Designing a nanobody against a Nocardia DUF6879 protein

The target is a DUF6879 domain-containing protein from Nocardia, or possibly one domain of it: MEHLTFDNLADAFRTHRRAFHLEVRDDYSGVPGESDRVRRFLAGESQDPAASATWHALMREAVGAGCAVQRVRVITEPHGDYARFSVGTTAANLEAGEDIRWLPRQGAPSDLPEDDWWLFDDALAAFTVFNPDGSVQPGWAATSDPAITAHLALTRDMLWSKAIPHTEYAK

The starting binder is a nanobody of 116 residues: QVQLQESGGGLVQAGGSLRLSCVASGRRAKPPTMVWFRQAPGKERKFVAAILEGLTAYAESVKGRFTISRDNAKNTVHLQMNSLKPEDTAVYYCHSFSIKRFKQYWGKGTQVTVSS

Here is the predicted structure of the unmutated complex.
Amino acid sequence: MEHLTFDNLADAFRTHRRAFHLEVRDDYSGVPGESDRVRRFLAGESQDPAASATWHALMREAVGAGCAVQRVRVITEPHGDYARFSVGTTAANLEAGEDIRWLPRQGAPSDLPEDDWWLFDDALAAFTVFNPDGSVQPGWAATSDPAITAHLALTRDMLWSKAIPHTEYAK
Amino acid sequence: QVQLQESGGGLVQAGGSLRLSCVASGRRAKPPTMVWFRQAPGKERKFVAAILEGLTAYAESVKGRFTISRDNAKNTVHLQMNSLKPEDTAVYYCHSFSIKRFKQYWGKGTQVTVSS
């Protein structure tokens, strides 16, 4: 497995035609900066545009250059606070060019993967890296092993076909 | 842990058919995705076909000739191989991958030999 930095991941968007991300957790408020975004949302305050500026700029660049950026987000119903925030702020990601779909957990496959991962085309997989104490390292563990990416490609296609587009889910 | 066992290989004349089976067993013996690979002598292992629920995928070289299917009641995946060619001669492996455990599971393989 090779380690990817954020800059390496950003380059993958520039060199591939499709980027797919699976997000399986109900709460990402522990990610740096995310707790302030959640607090502002729940208080009815405007989001700080600087908080997502780097990510949205990358997405506009990648999508503008022809990379389809897709996400499936697994979500528990009824919505708790993080879920309300997550659904309520996703329109900005769509405006940046991302295609985001939601998969209610009660309708998800029983063997749903427990980790978040990117798959670029059918070729490059990037996984969240955990420390021995269970915390998350910066960056991603990556592989282009066809034995692994073949499974992820079919899993991606199954999840994408079952997931509900944001504009339909958020009605 | 998952254990995979292939069967159904053998010697067949060109134009003939074989049906391979892969039986999954073990503590949690129903892997969601099953994939067939093959390895010809002196060559790298290559993707053949995959199945996940009702979704299937095939290598271009086998489309229209091979069909992958699943019998959930028997925890078995099949590869129906029709219109066999000498180029299909290989050891055929079934494969499973656990994303959660980051573990690959390979069967021992079954030999398919297609005579001209």

The site centres on a target helix running from Pro146 to Met158, with neighbouring loops and strands alongside. The nanobody covers it with all three of its variable loops (CDRs) and with framework residues Phe37, Phe47 and Trp106. Residues are numbered sequentially along each chain, not by an antibody scheme. Every structure and binding effect here is computed, and none is measured. Each mutant is built on the running best and compared with it.

1. What happens when the binder's Ala29 goes to Ser and Ala57 to Lys? Neither alanine, in CDR1 and CDR2 respectively, has a steady contact with the target. Predicted affinity is higher, and this mutant becomes the running best. Ser29 still makes no lasting contact, but Lys57 forms a salt bridge with the target's Asp122 and lies against its Leu154, despite the like charge of target Arg156 nearby. Lysine's long reach and charged tip probably explain the gain, though the two mutations are not tested apart.

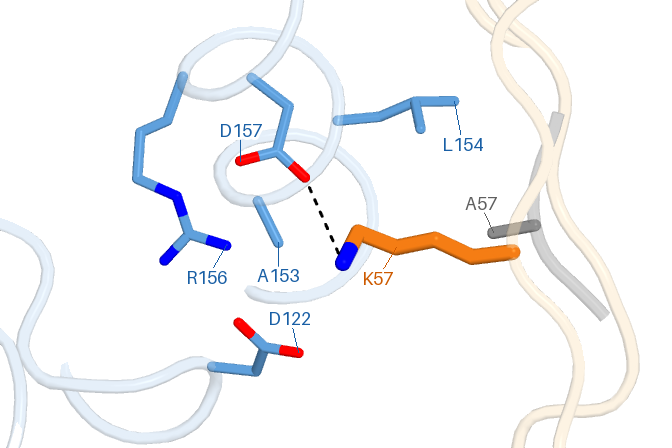
Binder Ala57 to Lys near target Asp122, Leu154 and Arg156, with the old side chain gray, the new one orange and the target's residues blue. In every panel, a dashed line is a polar contact in that particular model; the text goes by what most predictions agree on, which may be fewer bonds.

2. How does Leu52 to Tyr fare? This CDR2 leucine rests on the target's Leu154, Thr155 and Met158. The modelled interface deteriorates. Tyr52 keeps Leu154 and Met158 but loses Thr155, as does the binder's Ile99. A flat, rigid ring may fit this mostly nonpolar patch less well than leucine does.

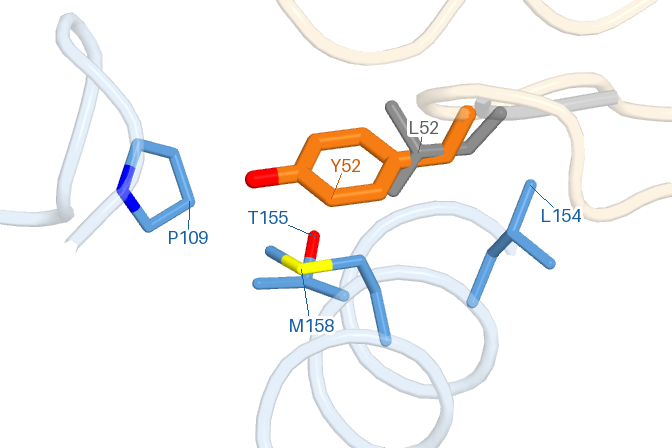
Binder Leu52 to Tyr beside target Leu154, Thr155 and Met158.

3. What about Lys30 to His with His95 to Asn? In the binder, Lys30 has no steady partner, while His95 in CDR3 sits against target Ala147 and hydrogen-bonds to target His151. Predicted binding is essentially unchanged, so the running best stays. His30 finds no partner either, and Asn95 only grazes Ala147, without the hydrogen bond. That bond appears dispensable, unless the other mutation masks its loss.

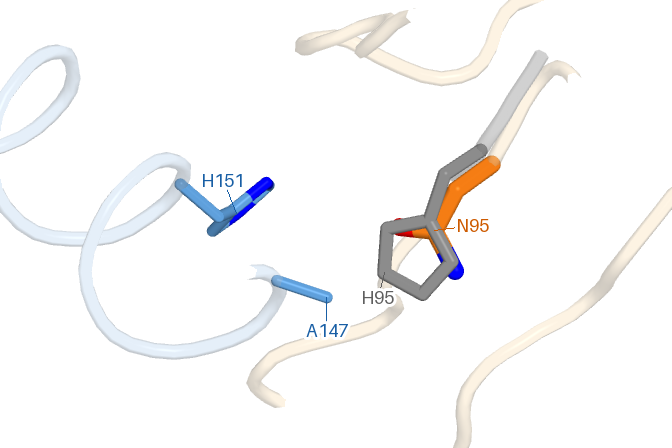
Binder His95 to Asn beside target Ala147 and His151.

4. What comes of pairing Ile51 to Leu with Leu52 to Phe? The binder's Ile51 just brushes target Leu154, and Leu52 covers Leu154, Thr155 and Met158. The result is a predicted loss. Leu51 remains marginal, while Phe52 keeps leucine's partners and also reaches the target's Pro109 and Asp111. Elsewhere in the binder, Phe97 gains target Phe127, Ile99 leaves Thr155, and Glu53 meets Pro109 but comes close to the like-charged Asp111. Repulsion or an awkward fit of the ring could outweigh the added packing, though neither mutation can be blamed alone.

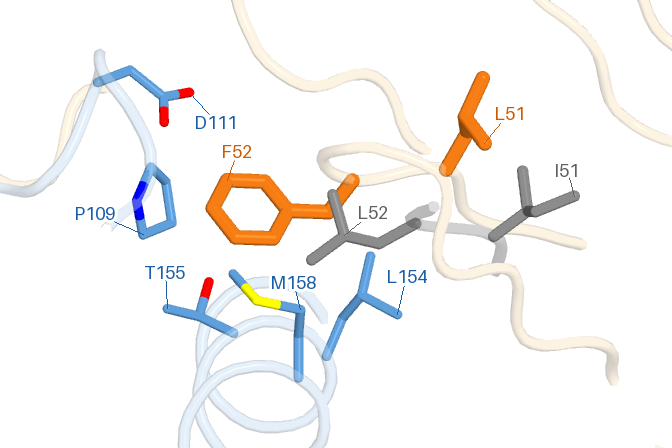
Binder Ile51 to Leu and Leu52 to Phe, with target Pro109, Asp111, Leu154, Thr155 and Met158.

5. And if Pro31 to Leu accompanies Leu52 to Tyr? The binder's Pro31, in CDR1, has no lasting target contact, and Leu52 has its usual place on the helix. This mutant is expected to be a weaker binder. Leu31 skims target Asp111, and Tyr52 now retains all of leucine's partners. Again the binder's Glu53 approaches Asp111 and its Ile99 loses target Thr155. Since tyrosine also loses on its own, the ring is the likelier cause.

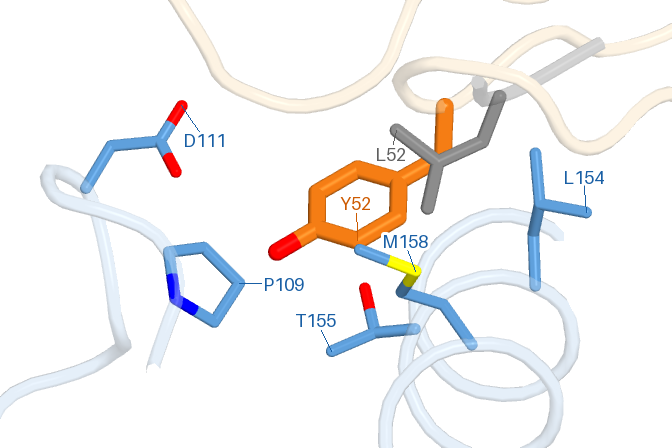
Binder Leu52 to Tyr, with target Asp111, Leu154, Thr155 and Met158.

6. What does Phe97 to Tyr do? This CDR3 ring lies against the target's Ile148 and His151. Predicted binding is reduced. Tyr97 touches the same residues, although the binder's Ile99 slips off target Thr155. The contacts explain little here, but the added hydroxyl may be costly to fit into largely nonpolar surroundings.

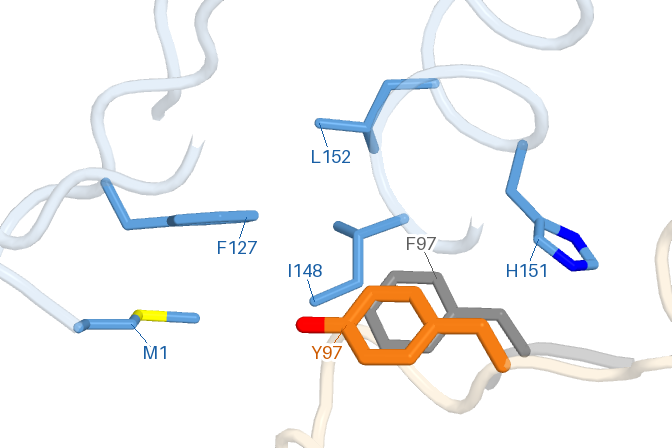
Binder Phe97 to Tyr among target Phe127, Ile148, His151 and Leu152.

7. How do Ser96 to Thr and Phe97 to Thr work out together? The binder's Ser96 is in only faint contact with target His151, while Phe97 covers both Ile148 and His151. Predicted affinity is lower. Thr96 stays peripheral, and Thr97 keeps His151 but not Ile148. The binder's Leu52, Ile99 and Gln104 also lose their hold on target Thr155, Leu152 and Ile148, respectively. Threonine is probably too small to fill the ring's space, although the mutation at 96 may contribute.

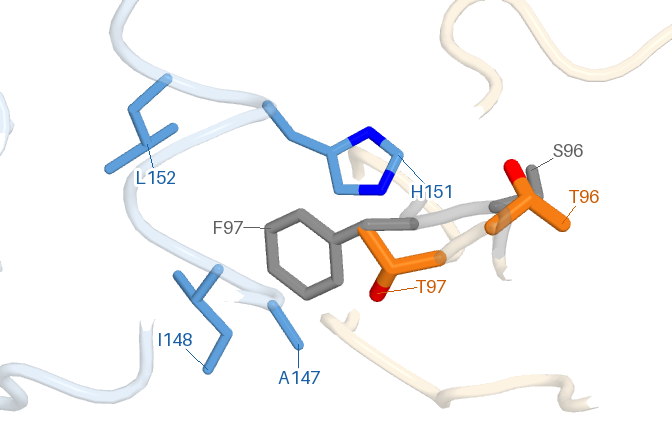
Binder Ser96 to Thr and Phe97 to Thr near target Ile148, His151 and Leu152.

8. What is the effect of Val35 to Phe with Leu52 to Ile? The binder's Val35, in CDR1, sits on target Ala150 and His151, and Leu52 lies farther along the same helix. The modelled interface deteriorates sharply. Phe35 extends to target Leu154, while Ile52 loses Thr155. The binder's Phe47 comes off Ala150, and target His151 trades its hydrogen bond with binder His95 for one with the backbone of Phe97, also meeting Ile99. This rearrangement suggests that a ring at 35 crowds the helix, but isoleucine's different branching may share the blame.

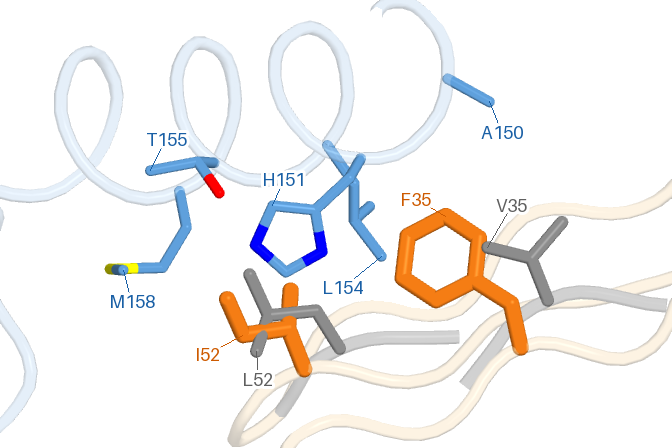
Binder Val35 to Phe and Leu52 to Ile along target Ala150, His151, Leu154, Thr155 and Met158.

9. What happens with Phe97 to Trp? The binder's phenylalanine is again starting from its seat on target Ile148 and His151. There is a large predicted loss. Trp97 keeps both and adds the target's Phe127 and Leu152. However, the binder's Ile99 gives up Leu152 and Thr155 for target Asp115, and its Glu53 moves against Pro109 and near the like-charged Asp111. The bigger ring seems to displace its neighbours. Taken with tyrosine and threonine, it suggests a space suited to phenylalanine's size and nonpolar character.

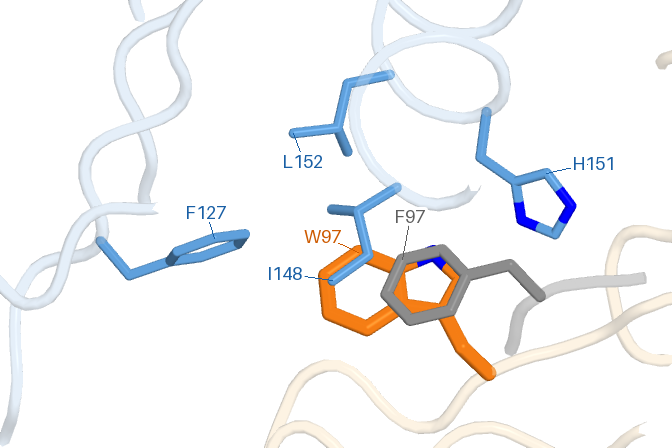
Binder Phe97 to Trp among target Phe127, Ile148, His151 and Leu152.

10. How does Lys57 to Arg compare? The binder's lysine pairs with target Asp122 and lies on Leu154, close to Arg156. Predicted affinity is about level, and lysine stays. Arg57 preserves the salt bridge and the packing and is no longer close to Arg156, with no evident benefit. Either long, positive side chain appears to serve.

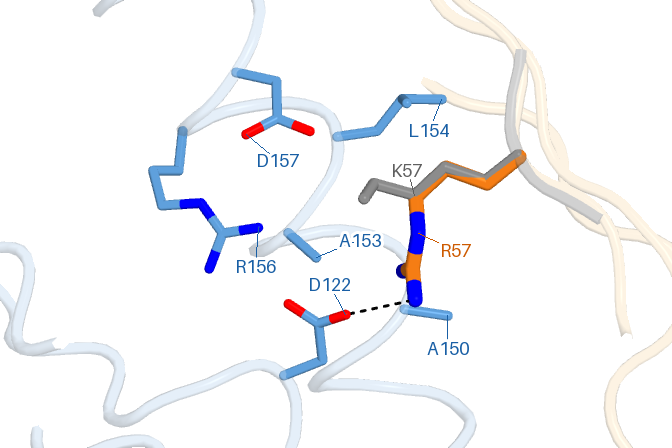
Binder Lys57 to Arg near target Asp122, Leu154 and Arg156.

11. What does Thr33 to Ser bring? This CDR1 threonine presses against the target's His151. Predicted binding is improved, making this the running best. Ser33 forms a hydrogen bond to His151 in place of the packing contact. Both residues have a hydroxyl, so removing the methyl group probably frees it to turn toward the histidine.

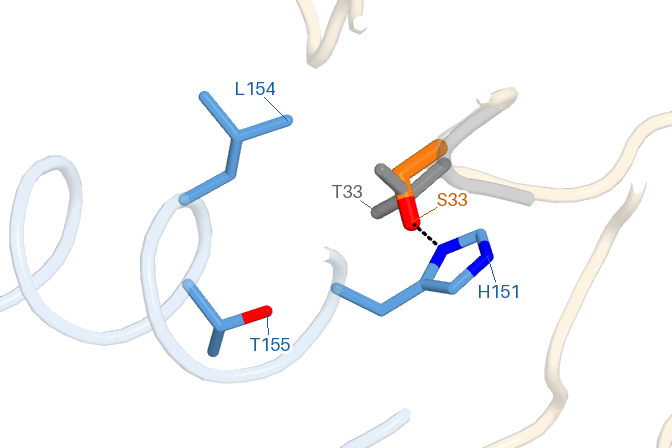
Binder Thr33 to Ser near target His151, Leu154 and Thr155.

12. What about Pro32 to Lys with Lys100 to Val? In the binder, Pro32 of CDR1 grazes target Asp111, and Lys100 of CDR3 rests against it. The modelled interface is neither better nor worse, and the pair is not kept. Lys32 now lies against Asp111, and Val100 touches both Asp111 and target Pro113. One lysine may simply stand in for the other beside this acidic residue, and neither forms a salt bridge with it.

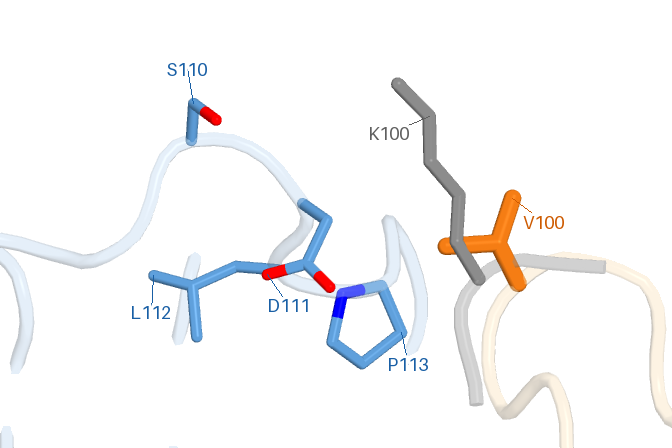
Binder Lys100 to Val beside the target loop from Ser110 to Pro113.

13. What does Lys30 to Asn do by itself? This CDR1 lysine has no steady contact with the target. Predicted binding is much the same, and the running best stands. Asn30 also stays clear of the target, which likely explains the indifference.

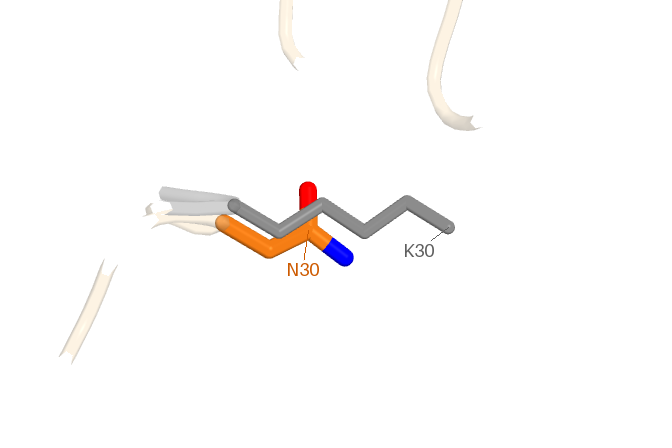
Binder Lys30 to Asn, with no target residue near enough to be drawn.

14. And Lys30 to Asn together with Ser98 to Asp? The binder's Lys30 is away from the target, while Ser98 in CDR3 lightly touches target Asp111. This mutant is expected to be a stronger binder and becomes the running best. Neither new residue has a steady target contact, but their neighbours shift. The binder's Ile99 leaves target Leu152 and Thr155 for Phe127, its Lys100 gains Leu112, and its Phe102 gains Ile148. Because Asn30 alone makes no difference, Asp98 is the likely cause, perhaps by reshaping CDR3. Ile99's loss of Thr155, seen in several earlier mutants, is therefore not necessarily harmful.

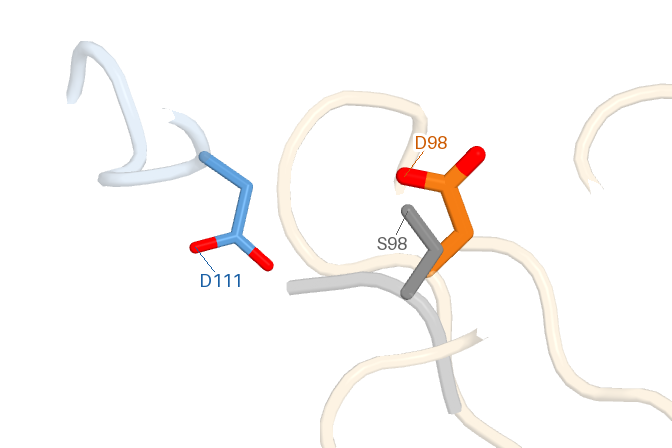
Binder Ser98 to Asp near target Asp111.

15. How does Ile51 to Val fare? This CDR2 isoleucine makes only glancing contact with target Leu154. There is no real predicted gain or loss, so isoleucine stays. Val51 brushes the same residue, suggesting that the missing carbon contributes little to the interface.

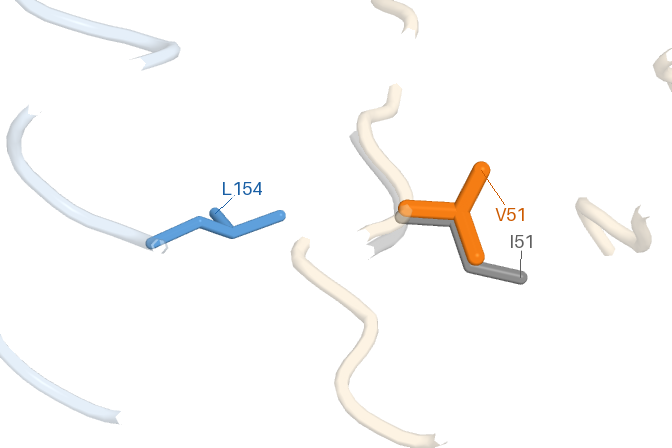
Binder Ile51 to Val near target Leu154.

The overall best is mutant 14, which carries Ala29 to Ser, Lys30 to Asn, Thr33 to Ser, Ala57 to Lys and Ser98 to Asp. Its predicted binding is far better than that of the start, and its interface is modelled with confidence.

Its sequence is: QVQLQESGGGLVQAGGSLRLSCVASGRRSNPPSMVWFRQAPGKERKFVAAILEGLTKYAESVKGRFTISRDNAKNTVHLQMNSLKPEDTAVYYCHSFDIKRFKQYWGKGTQVTVSS

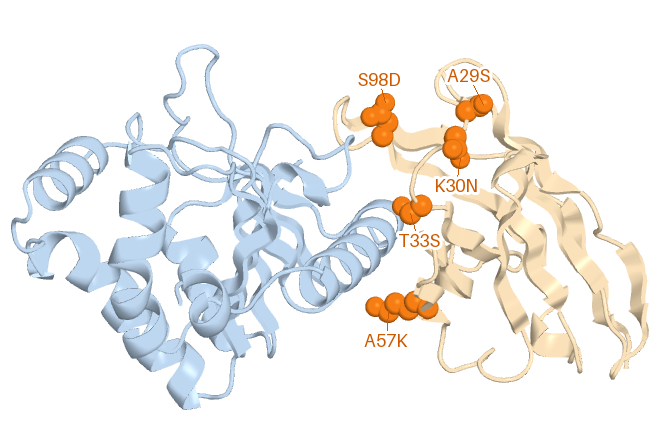
The whole final complex, with the target pale blue, the binder pale orange and the side chains that differ from the start as orange spheres.

For this target, the predictions favor closely fitted nonpolar side chains along the helix. The binder's Leu52 covers target Leu154, Thr155 and Met158, its Phe97 covers Ile148 and His151, and its Val35 sits on Ala150 and His151. Binder Phe37, Phe47, Ala50, Leu55 and Trp106 complete that surface, although they are never varied.

Among polar residues, the predictions favor a serine at binder position 33 to hydrogen-bond with target His151, and a lysine or arginine at 57 to reach target Asp122. Aspartate at 98 seems to help indirectly, with binder Ile99 and Phe102 lying against target Phe127. Binder position 30 looks tolerant, and 51 accepts valine.

The predictions argue against rings at binder position 52, any of the tested replacements for Phe97, and Phe35 combined with Ile52. Bringing binder Glu53 near target Asp111 may also be costly. Larger side chains often add contacts here while lowering predicted affinity, so fit appears to count for more than bulk.